# Substitutions in an antibody Fv against Rpo6

The target was the archaeal DNA-directed RNA polymerase subunit Rpo6.

Target sequence: MSRTLKRYDKYIEAEKKIKIGSIFITRYERSRIIGARALQLAFQASPFIEIPQGVNDPLEIATYELENKMLPITIRRHLPNGTSQDVPVKWLINENY

Starting Fv, numbered sequentially along each chain: VH: QVQLVQSGAEVKKPGSSVKVSCKASGGSFSKSYISWVRQAPGQGLEWMGWIIPIRGTTNYAQKFQGRVIITADESSNTAYMELNSLKSEDTAVYYCAKIDLRIVIDDDGIDLEYFDIWGQGTMVTVSS VL: DIVLTQTPLSLPVSLGDQASISCRSSQSVVTDNLLNQLHWYLQKPGQSPKLLIYKVSKRASGVPDRFSGSGSGTDFTLKISRVEAEDLGVYFCSQLQRGYRLTFGAGTKLELK

Predicted structure:
Amino acid sequence: MSRTLKRYDKYIEAEKKIKIGSIFITRYERSRIIGARALQLAFQASPFIEIPQGVNDPLEIATYELENKMLPITIRRHLPNGTSQDVPVKWLINENY
Amino acid sequence: QVQLVQSGAEVKKPGSSVKVSCKASGGSFSKSYISWVRQAPGQGLEWMGWIIPIRGTTNYAQKFQGRVIITADESSNTAYMELNSLKSEDTAVYYCAKIDLRIVIDDDGIDLEYFDIWGQGTMVTVSS
Amino acid sequence: DIVLTQTPLSLPVSLGDQASISCRSSQSVVTDNLLNQLHWYLQKPGQSPKLLIYKVSKRASGVPDRFSGSGSGTDFTLKISRVEAEDLGVYFCSQLQRGYRLTFGAGTKLELK
């Protein structure tokens, strides 16, 4: 064991919190998050990040916000029996970087 | 549970300024819209503006542009509303409120749920 | 800016009555389910406003089903099917506008005859 295992390993912490579904953000969830945030930005919501020069497209801004973990968004996941969990996006691992 | 707790009542003279605080506990502060709304006695609700603390971005109602300054301190989870050049018609209860559109993503689609939490209000009396 | 006009400004009722409150917007409210940000609040004496109905017709958590909201375009209505003593107070319609700006109607005082 070369280095002490980090007790806050984001995978371990995500497994403790997330009761429904994967600890990873799914491709469908990612697309829906970006689309929903882009809609908010088109509704003239303020970005949570400093916008890079030359970027005006709401989809591009939303993607950058998601990749920098700046979005305070909650995903509602369901089991077939109707049980649900509200999962903050910040708990999820983004496998796409 | 998220709570917003405001500073106590104030009595002010015309021409002076007031600064009301709003402390958030039990929830997110930095990436929230913290709005200020006032209500003169026996009158309706009047939106003054908001701040997003993480970037310090503000938006003011036209009526208050130039007289209101909304600020935030992330380290203390506290927003402030300062109203300058007070007049007797500024006598009101001043509320802070966290008002946001919460994105809900479901198997069937996307929803924008309206979400609000209000502070208890701060009475500001302006008298000569 | 958008102006919300409420009628009536005062609504005297007896307990058990039906009550209806109107809110008219100076500009058409988008009817898209995502953008229809027209809301109703109840404020009781000495209290902060409390959300009753959001997005035209959706009841907030804990709000009894005797409260209903409806409308589209510029005309919106809050109805109370059977008024109870706890329903007395001032009702405000509100719109969350683009840029997250808020507008409120002048209010309707629901009071006993």
């Amino acid at each position: 064991m070369s280095r002490t295992l980090k007790r806050y390993d984001k995978y371990i912490e995500a497994e403790k919190k997330i009761k429904i579904g994967s600890i990873f953000i799914t491709r469908y969830e990612r697309s829906r998050i970006i689309g929903a945030r882009a809609l908010q930005l088109a509704f003239q919501a303020s970005p949570f990040i400093e916008i890079p020069q030359g970027v005006n497209d709401p989809l591009e801004i939303a993607t950058y916000e998601l990749e920098n973990k700046m979005l305070p968004i909650t995903i509602r996941r369901h089991l077939p029996n109707g049980t649900s969990q509200d999962v903050p996006v910040k708990w999820l691992i983004n496998e796409n970087y | 549970q998220v709570q917003l707790v405001q500073s106590g009542a104030e009595v002010k003279k015309p021409g002076s300024s007031v600064k009301v605080s709003c402390k958030a506990s039990g929830g997110s502060f930095s990436k929230s819209y913290i709005s200020w709304v006032r209500q003169a006695p026996g009158q309706g609700l009047e939106w003054m503006g908001w701040i997003i603390p993480i970037r310090g971005t503000t938006n003011y109602a036209q009526k208050f542009q130039g007289r209101v300054i909304i600020t935030a301190d992330e380290s203390s989870n506290t927003a402030y509303m300062e109203l300058n050049s007070l007049k007797s018609e500024d006598t009101a209860v001043y509320y802070c409120a966290k008002i946001d559109l919460r994105i809900v993503i479901d198997d069937d689609g996307i929803d924008l749920e309206y979400f609000d939490i209000w502070g208890q209000g701060t009475m500001v009396t302006v008298s000569s | 800016d958008i102006v919300l006009t409420q009628t009536p400004l005062s609504l005297p009722v007896s307990l058990g009555d039906q009550a209806s409150i109107s809110c008219r917007s100076s500009q058409s409210v988008v009817t898209d389910n995502l953008l229809n940000q027209l809301h109703w609040y109840l404020q009781k004496p000495g209290q902060s406003p409390k959300l009753l109905i959001y997005k035209v017709s959706k009841r907030a958590s804990g709000v009894p089903d005797r409260f209903s909201g409806s409308g589209s375009g510029t005309d919106f209505t809050l109805k109370i099917s059977r008024v109870e003593a706890e329903d007395l107070g001032v009702y405000f319609c509100s719109q969350l506008q683009r840029g997250y700006r808020l507008t409120f109607g002048a209010g309707t005082k629901l009071e006993l005859k």

All structures and binding effects described here were predicted by computation, not measured.

Step 1. Should the binder carry heavy-chain Tyr33 to Lys, the prediction ran, its affinity would fall. In CDR-H1, the tyrosine had hydrogen-bonded to the backbone of target Ser46, whereas lysine found no lasting partner. The binder shifted, gaining some contacts but losing others with target Gln40, Ser46 and Phe48. The rigid ring probably held its hydroxyl where a flexible lysine could not stay.

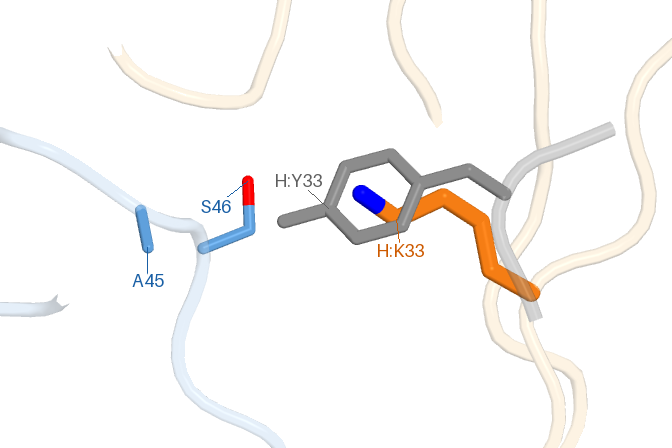
Heavy-chain Tyr33 to Lys near target Ala45 and Ser46, with the old side chain gray, the new one orange and target residues blue. Each close-up shows one of several predicted models, with close polar atoms joined by dashes; the description keeps to bonds found in a majority of the models.

Step 2. Heavy-chain Arg55 to Trp was expected to weaken the complex greatly. This CDR-H2 arginine had lain against target Phe48, Ile49 and Glu50, a loop suited to its long hydrocarbon stem and positive tip. The variant could not be placed reliably, so a poor fit for the bulky ring was only an inference.

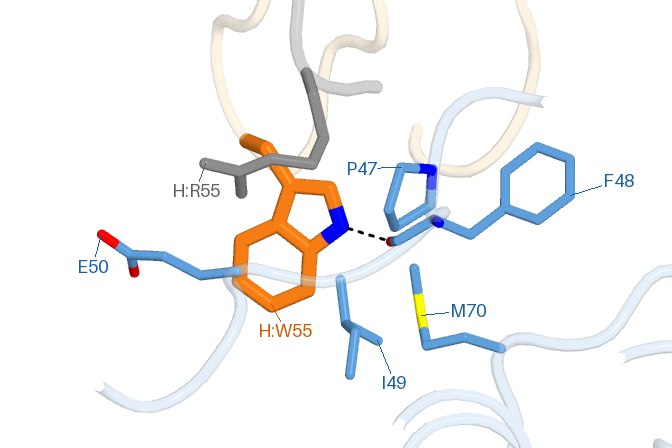
Heavy-chain Arg55 to Trp beside target Phe48, Ile49, Glu50 and Met70.

Step 3. With heavy-chain Arg55 to Val and Thr57 to Pro, the modelled complex seemed more loosely bound. Thr57 had only grazed target Ser46, and no trustworthy binding arrangement emerged for the variant. Valine might have been too short to reach the target loop, or proline might have distorted CDR-H2.

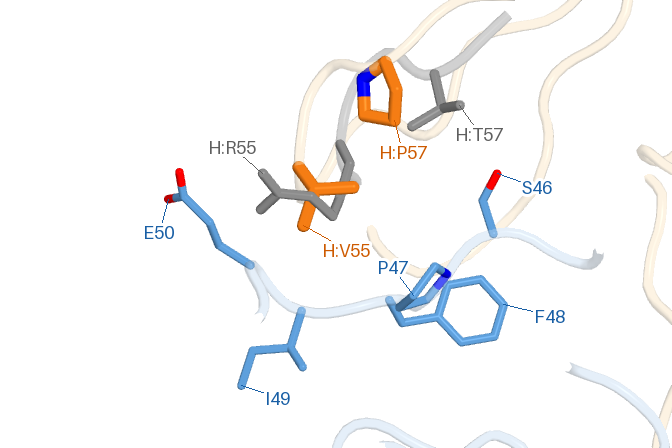
Heavy-chain Arg55 to Val and Thr57 to Pro along target Ser46 to Glu50.

Step 4. The predicted binding call for heavy-chain Arg55 to Leu and Asp106 to Trp was essentially no change. Leucine kept the packing on target Phe48 and Ile49 but not Glu50. In CDR-H3, tryptophan preserved the backbone hydrogen bond to target Arg32 and added packing on Arg76 and His78. Leucine may have mimicked arginine's stem, although a gain from tryptophan could have masked a loss. The starting design remained the current lead.

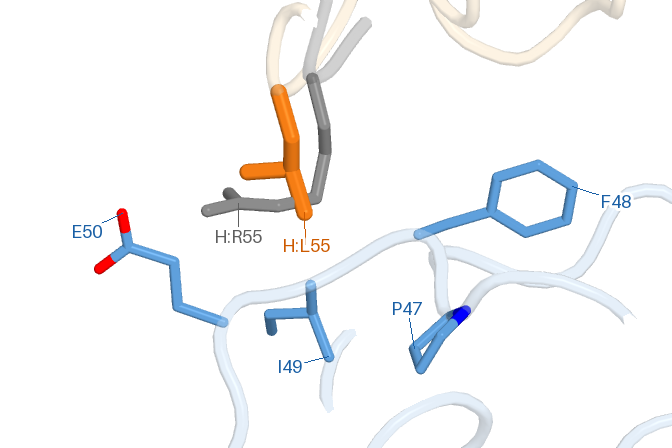
Heavy-chain Arg55 to Leu beside target Pro47, Phe48, Ile49 and Glu50.

Step 5. Relative to the current lead, heavy-chain Ile52 to Val and Ile54 to Tyr seemed to leave predicted complex formation about the same. At position 52, the shorter valine reduced packing on target Ser46 and Phe48 to a light touch. Tyrosine met target Phe48 where Ile54 had met Met70, perhaps compensating. Light-chain Tyr100 also lost its hydrogen bond to target Gln40. Neither substitution was kept.

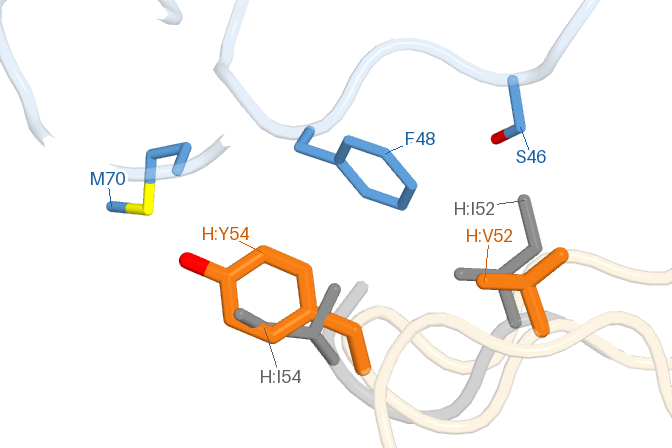
Heavy-chain Ile52 to Val and Ile54 to Tyr near target Ser46, Phe48 and Met70.

Step 6. Should the binder carry heavy-chain Tyr33 to Val and Ile54 to Leu, its affinity was predicted to fall sharply. Valine had no hydroxyl to offer the backbone of target Ser46, and leucine reshaped the side chain that had rested on target Met70. The model settled on no dependable placement, and the two effects could not be separated.

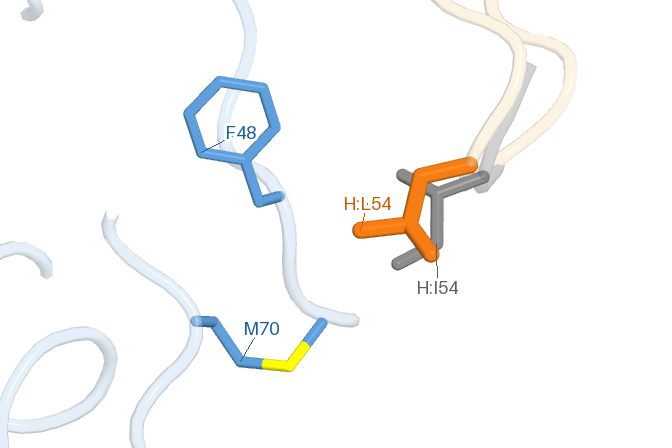
Heavy-chain Ile54 to Leu, laid onto the earlier design's pose, near target Phe48 and Met70.

Step 7. Heavy-chain Arg55 to Trp together with Leu112 to Pro was expected to weaken the complex severely. Leu112 in CDR-H3 had packed against target Gln40, but the variant's contacts were too uncertain to read. Tryptophan alone had already caused a large predicted loss, so this said little about proline.

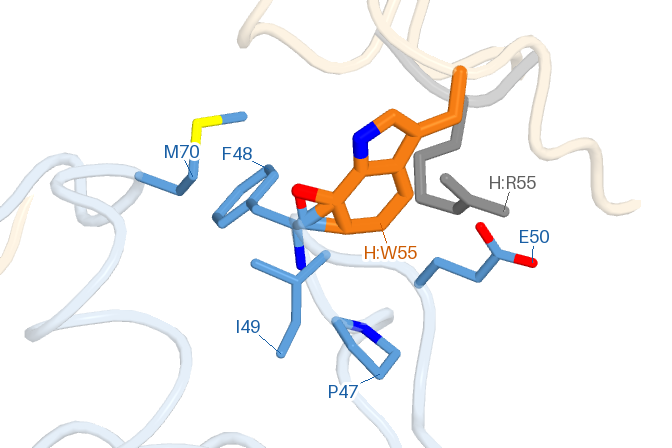
Heavy-chain Arg55 to Trp against target Pro47 to Glu50, and Met70.

Step 8. With heavy-chain Arg55 to His, the modelled complex seemed far more loosely bound. Again no reliable structure emerged. Histidine is shorter than arginine and mostly uncharged, and both rings tried here had fared badly. The surface around target Phe48 and Ile49 appeared to prefer a flexible aliphatic stem, as arginine and leucine provide.

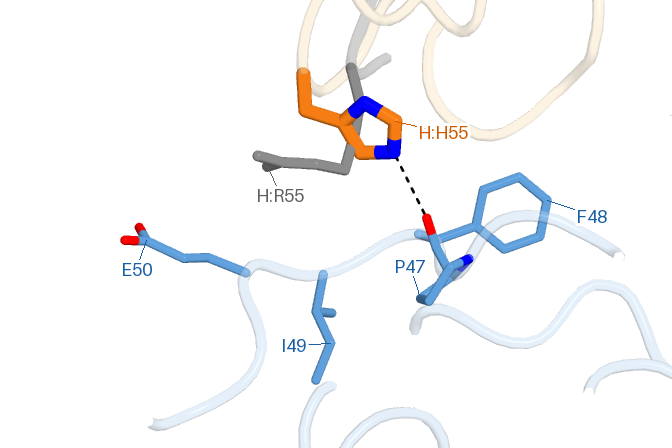
Heavy-chain Arg55 to His next to target Pro47, Phe48, Ile49 and Glu50.

Step 9. The predicted binding call for heavy-chain Arg102 to Asn and Phe115 to Thr was a gain, and this variant became the current lead. Neither CDR-H3 position held a steady target contact before or after. Elsewhere, heavy-chain Ile105 gained a backbone-to-backbone hydrogen bond with target Thr74, and heavy-chain Asp106 packed on target Arg76, while heavy-chain Ile110 left target Arg32. The pair may have let the loop settle along the target's strand, and removing a positive charge may have suited this arginine-rich surface. Neither substitution was tested alone.

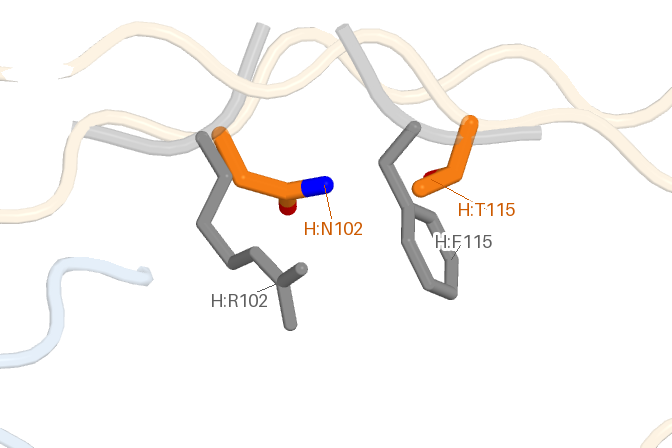
Heavy-chain Arg102 to Asn and Phe115 to Thr, with no target residue close enough to draw.

Step 10. Relative to the current lead, light-chain Val30 to Asp seemed to leave predicted complex formation unaffected, and it was not kept. Neither side chain engaged the target from this CDR-L1 position, so the new charge presumably had no partner. Heavy-chain Asp107 lost its backbone hydrogen bond to target Arg32 at no evident cost.

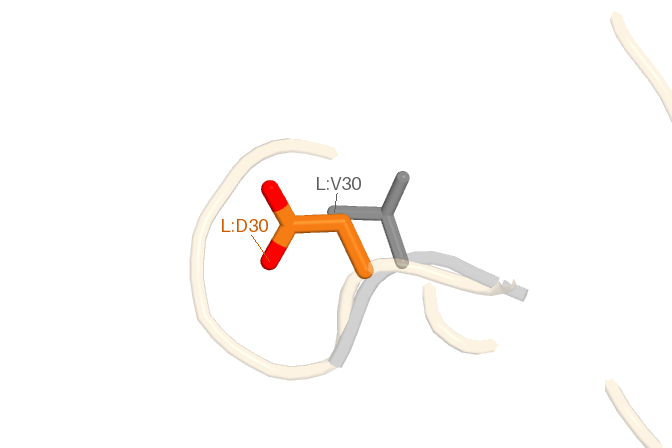
Light-chain Val30 to Asp, with no target residue within drawing range.

Step 11. Should the binder carry heavy-chain Gly109 to Pro, its affinity was predicted to hold steady. Both residues merely brushed target Arg32. The backbone hydrogen bond to that arginine passed from heavy-chain Asp107 to Asp108, while heavy-chain Ile105 and Ile110 gained packing on target Ile75 and Arg32, respectively. The loop apparently accommodated a rigid residue without benefiting, and the current lead stood.

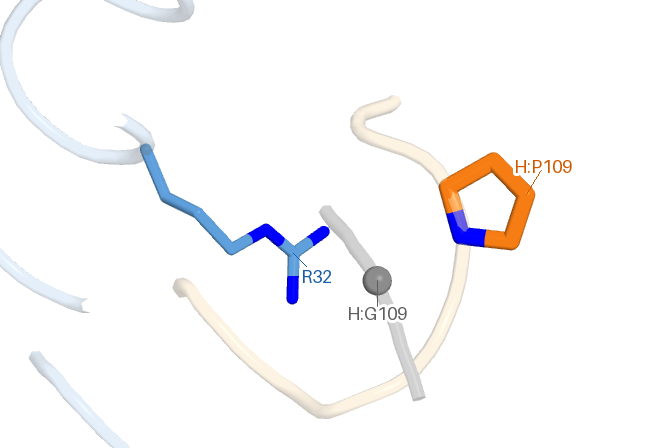
Heavy-chain Gly109 to Pro near target Arg32.

Step 12. Heavy-chain Leu101 to Thr with light-chain Leu34 to Lys was expected to leave the complex about as strong. Threonine retained the backbone hydrogen bond to target Gln40 and added one through its hydroxyl. Lysine gave up leucine's hydrophobic contact with target Leu39. A polar gain and a packing loss may have cancelled, and neither substitution was carried forward.

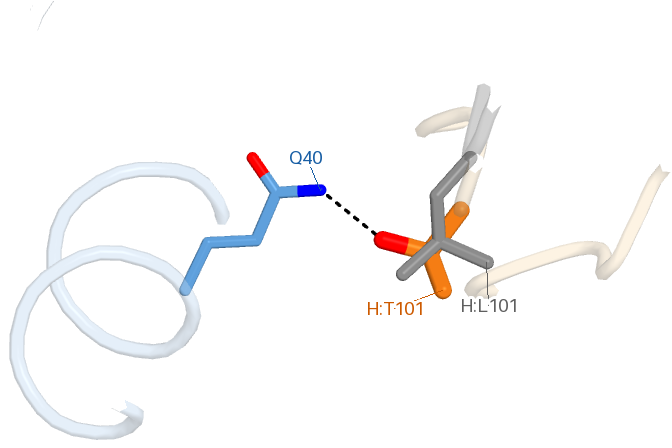
Heavy-chain Leu101 to Thr beside target Gln40.

Step 13. With heavy-chain Ile52 to Leu, the modelled complex seemed more tightly bound, making this the current lead. In the preceding lead, isoleucine had packed only on target Ser46. Leucine reached Phe48 as well, heavy-chain Ile54 joined it there, and heavy-chain Ile110 returned to target Arg32. Leucine branches farther from the backbone than isoleucine or valine, which probably helped it fit the aromatic ring. Contacts were not the whole explanation, since Ile52 had reached Phe48 in step 12 without a net gain.

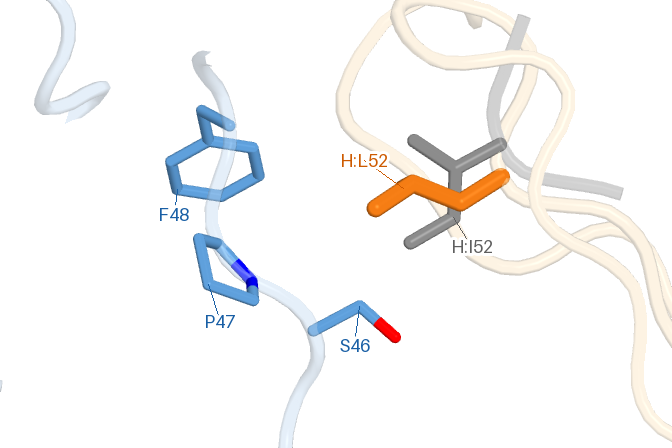
Heavy-chain Ile52 to Leu against target Ser46, Pro47 and Phe48.

Step 14. The predicted binding call for heavy-chain Asp107 to Asn and Gly109 to Asn was a gain, and both entered the current lead. Position 107 traded its backbone hydrogen bond to target Arg32 for glancing contact with Tyr28, Arg32 and His78, while position 109 stayed peripheral. Between them, heavy-chain Asp108 now hydrogen-bonded to target Tyr28 and, through its backbone, to Arg32. Light-chain Leu34 gained target Ala36, although contacts with target Arg37, Gln40 and Pro72 were lost. The pair may have worked indirectly, by repositioning the loop tip.

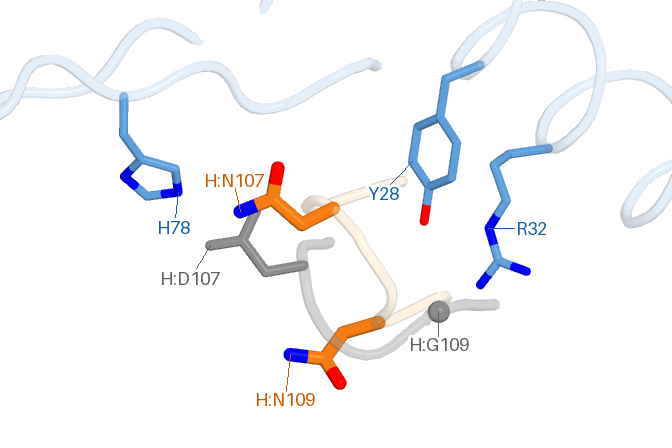
Heavy-chain Asp107 to Asn and Gly109 to Asn near target Tyr28, Arg32 and His78.

Step 15. Relative to the current lead, heavy-chain Tyr33 to Val and light-chain Tyr100 to Arg seemed to disfavor complex formation in the model. Valine lost the hydrogen bond to target Ser46. In CDR-L3, arginine packed on target Gln44, abandoning tyrosine's hydrogen bond to Gln40 and its packing on Ala45. Light-chain Arg98 also let go of target Ala42 and Phe43. New heavy-chain hydrogen bonds to the backbone of target Lys69, Pro72 and Ile73 evidently did not compensate, though neither substitution could be singled out.

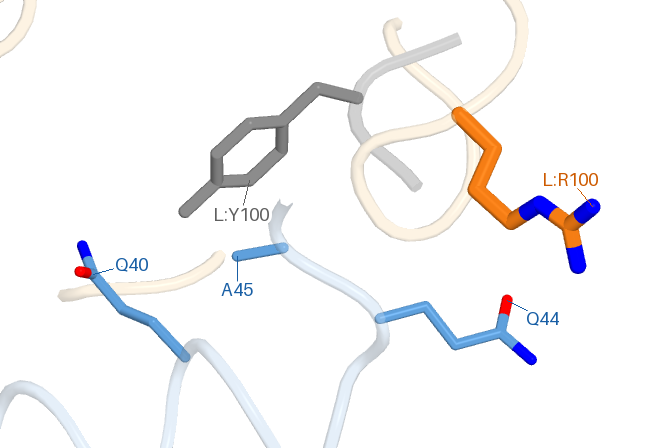
Light-chain Tyr100 to Arg near target Gln40, Gln44 and Ala45.

Step 16. Should the binder carry heavy-chain Thr57 to Asn and light-chain Gly99 to Leu, its affinity was predicted to fall. Asparagine turned a faint contact with target Ser46 into a hydrogen bond, but heavy-chain Leu52 lost its packing there. The new light-chain leucine rested on target Gln44 and forfeited glycine's backbone-to-backbone hydrogen bond with Phe43. Neighboring light-chain contacts with target Leu39 and Ala42 vanished too. A side chain at position 99 may have prevented close backbone approach, although it was not tested alone.

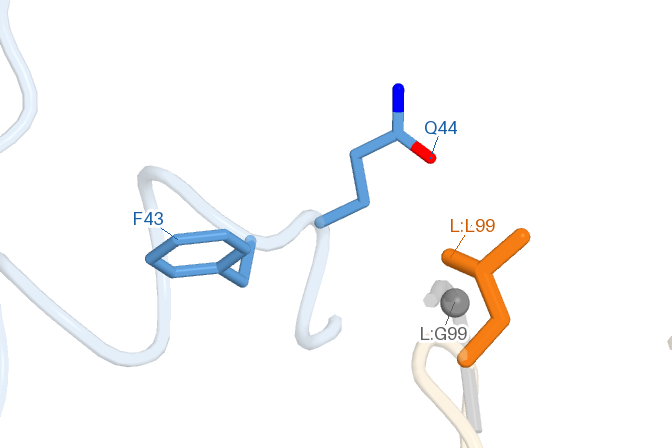
Light-chain Gly99 to Leu beside target Phe43 and Gln44.

Step 17. Heavy-chain Asn109 to Ser was expected to leave the complex's strength unchanged. Asparagine had scarcely met target Arg32, whereas serine bonded to it through its backbone, as did heavy-chain Asp106. In exchange, heavy-chain Asp108 lost its hydrogen bonds to target Tyr28 and Arg32. The arginine seemed simply to have switched partners, and the current lead kept asparagine.

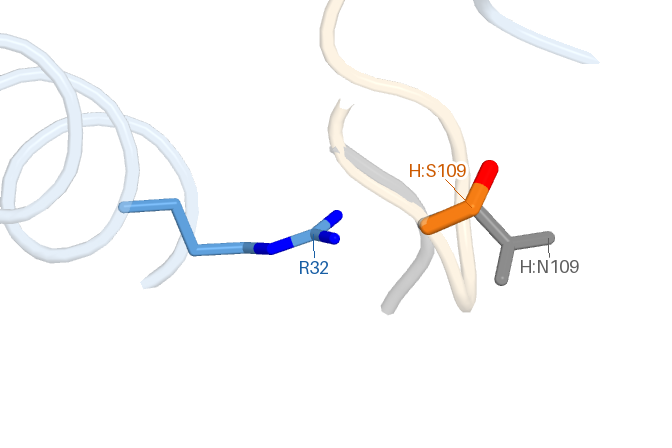
Heavy-chain Asn109 to Ser near target Arg32.

Step 18. With light-chain Asn36 to Asp and Arg98 to His, the modelled complex seemed just as tightly bound. Position 36 had no steady target contact in either form. Histidine kept arginine's packing on target Phe43 and added Gln44, but lost the hydrogen bond to the backbone of Ala42. Light-chain Leu34 gained target Gln40. Extra packing may have offset the missing bond, and neither substitution was retained.

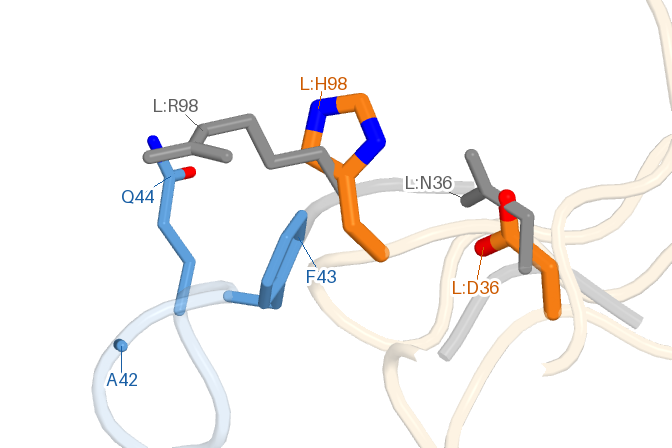
Light-chain Asn36 to Asp and Arg98 to His, with target Ala42, Phe43 and Gln44.

The best design was the lead from step 14, carrying heavy-chain Ile52 to Leu, Arg102 to Asn, Asp107 to Asn, Gly109 to Asn and Phe115 to Thr. It was predicted to bind far better than the start, with a confidently modelled interface.

Final sequence: VH: QVQLVQSGAEVKKPGSSVKVSCKASGGSFSKSYISWVRQAPGQGLEWMGWILPIRGTTNYAQKFQGRVIITADESSNTAYMELNSLKSEDTAVYYCAKIDLNIVIDNDNIDLEYTDIWGQGTMVTVSS VL: DIVLTQTPLSLPVSLGDQASISCRSSQSVVTDNLLNQLHWYLQKPGQSPKLLIYKVSKRASGVPDRFSGSGSGTDFTLKISRVEAEDLGVYFCSQLQRGYRLTFGAGTKLELK

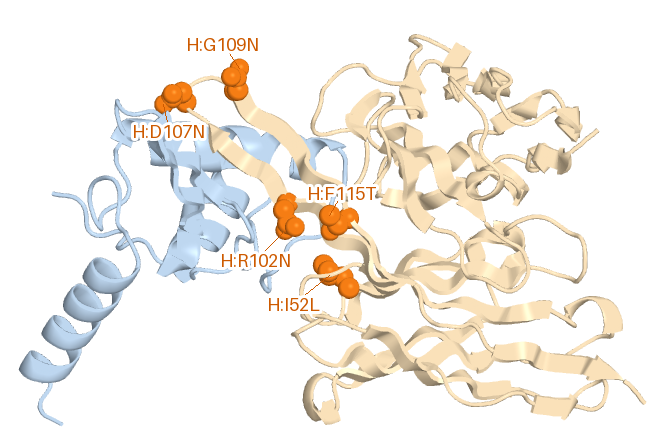
The whole final complex, with the target pale blue, the binder pale orange and side chains that differ from the start as orange spheres.

The predictions favored aliphatic packing around target Phe48 and Met70, supplied by heavy-chain Leu52 and Ile54, with Lys31 and the long, flexible Arg55 alongside. They also favored heavy-chain Tyr33 bonded to the backbone of target Ser46. Every variant that replaced this tyrosine, or put a ring at heavy-chain position 55, was predicted to bind worse.

Across the target's helix and strand, they favored hydrophobic heavy-chain Ile103, Ile105 and Ile110, which together covered target Arg32, Ile33, Ala36 and Ile73, with the first two pairing with the backbone at target Thr74 and Arg76. Heavy-chain Asp106 and Asp108 supplied polar partners for target His78, Tyr28 and Arg32. Neutral polar residues at heavy-chain 102, 107, 109 and 115 accompanied predicted gains, though only as pairs and with little direct contact.

Around target Leu39 to Ala45, the favored arrangement used light-chain Leu34 and Leu35 for hydrophobic cover, Arg98 or His98 against target Phe43, Gly99 for backbone contact and Tyr100 to reach target Gln40. Paired substitutions suggested avoiding bulk at light-chain 99 and arginine at light-chain 100. Throughout, the predictions gave little reward to a new hydrogen bond when established contacts were lost in making it.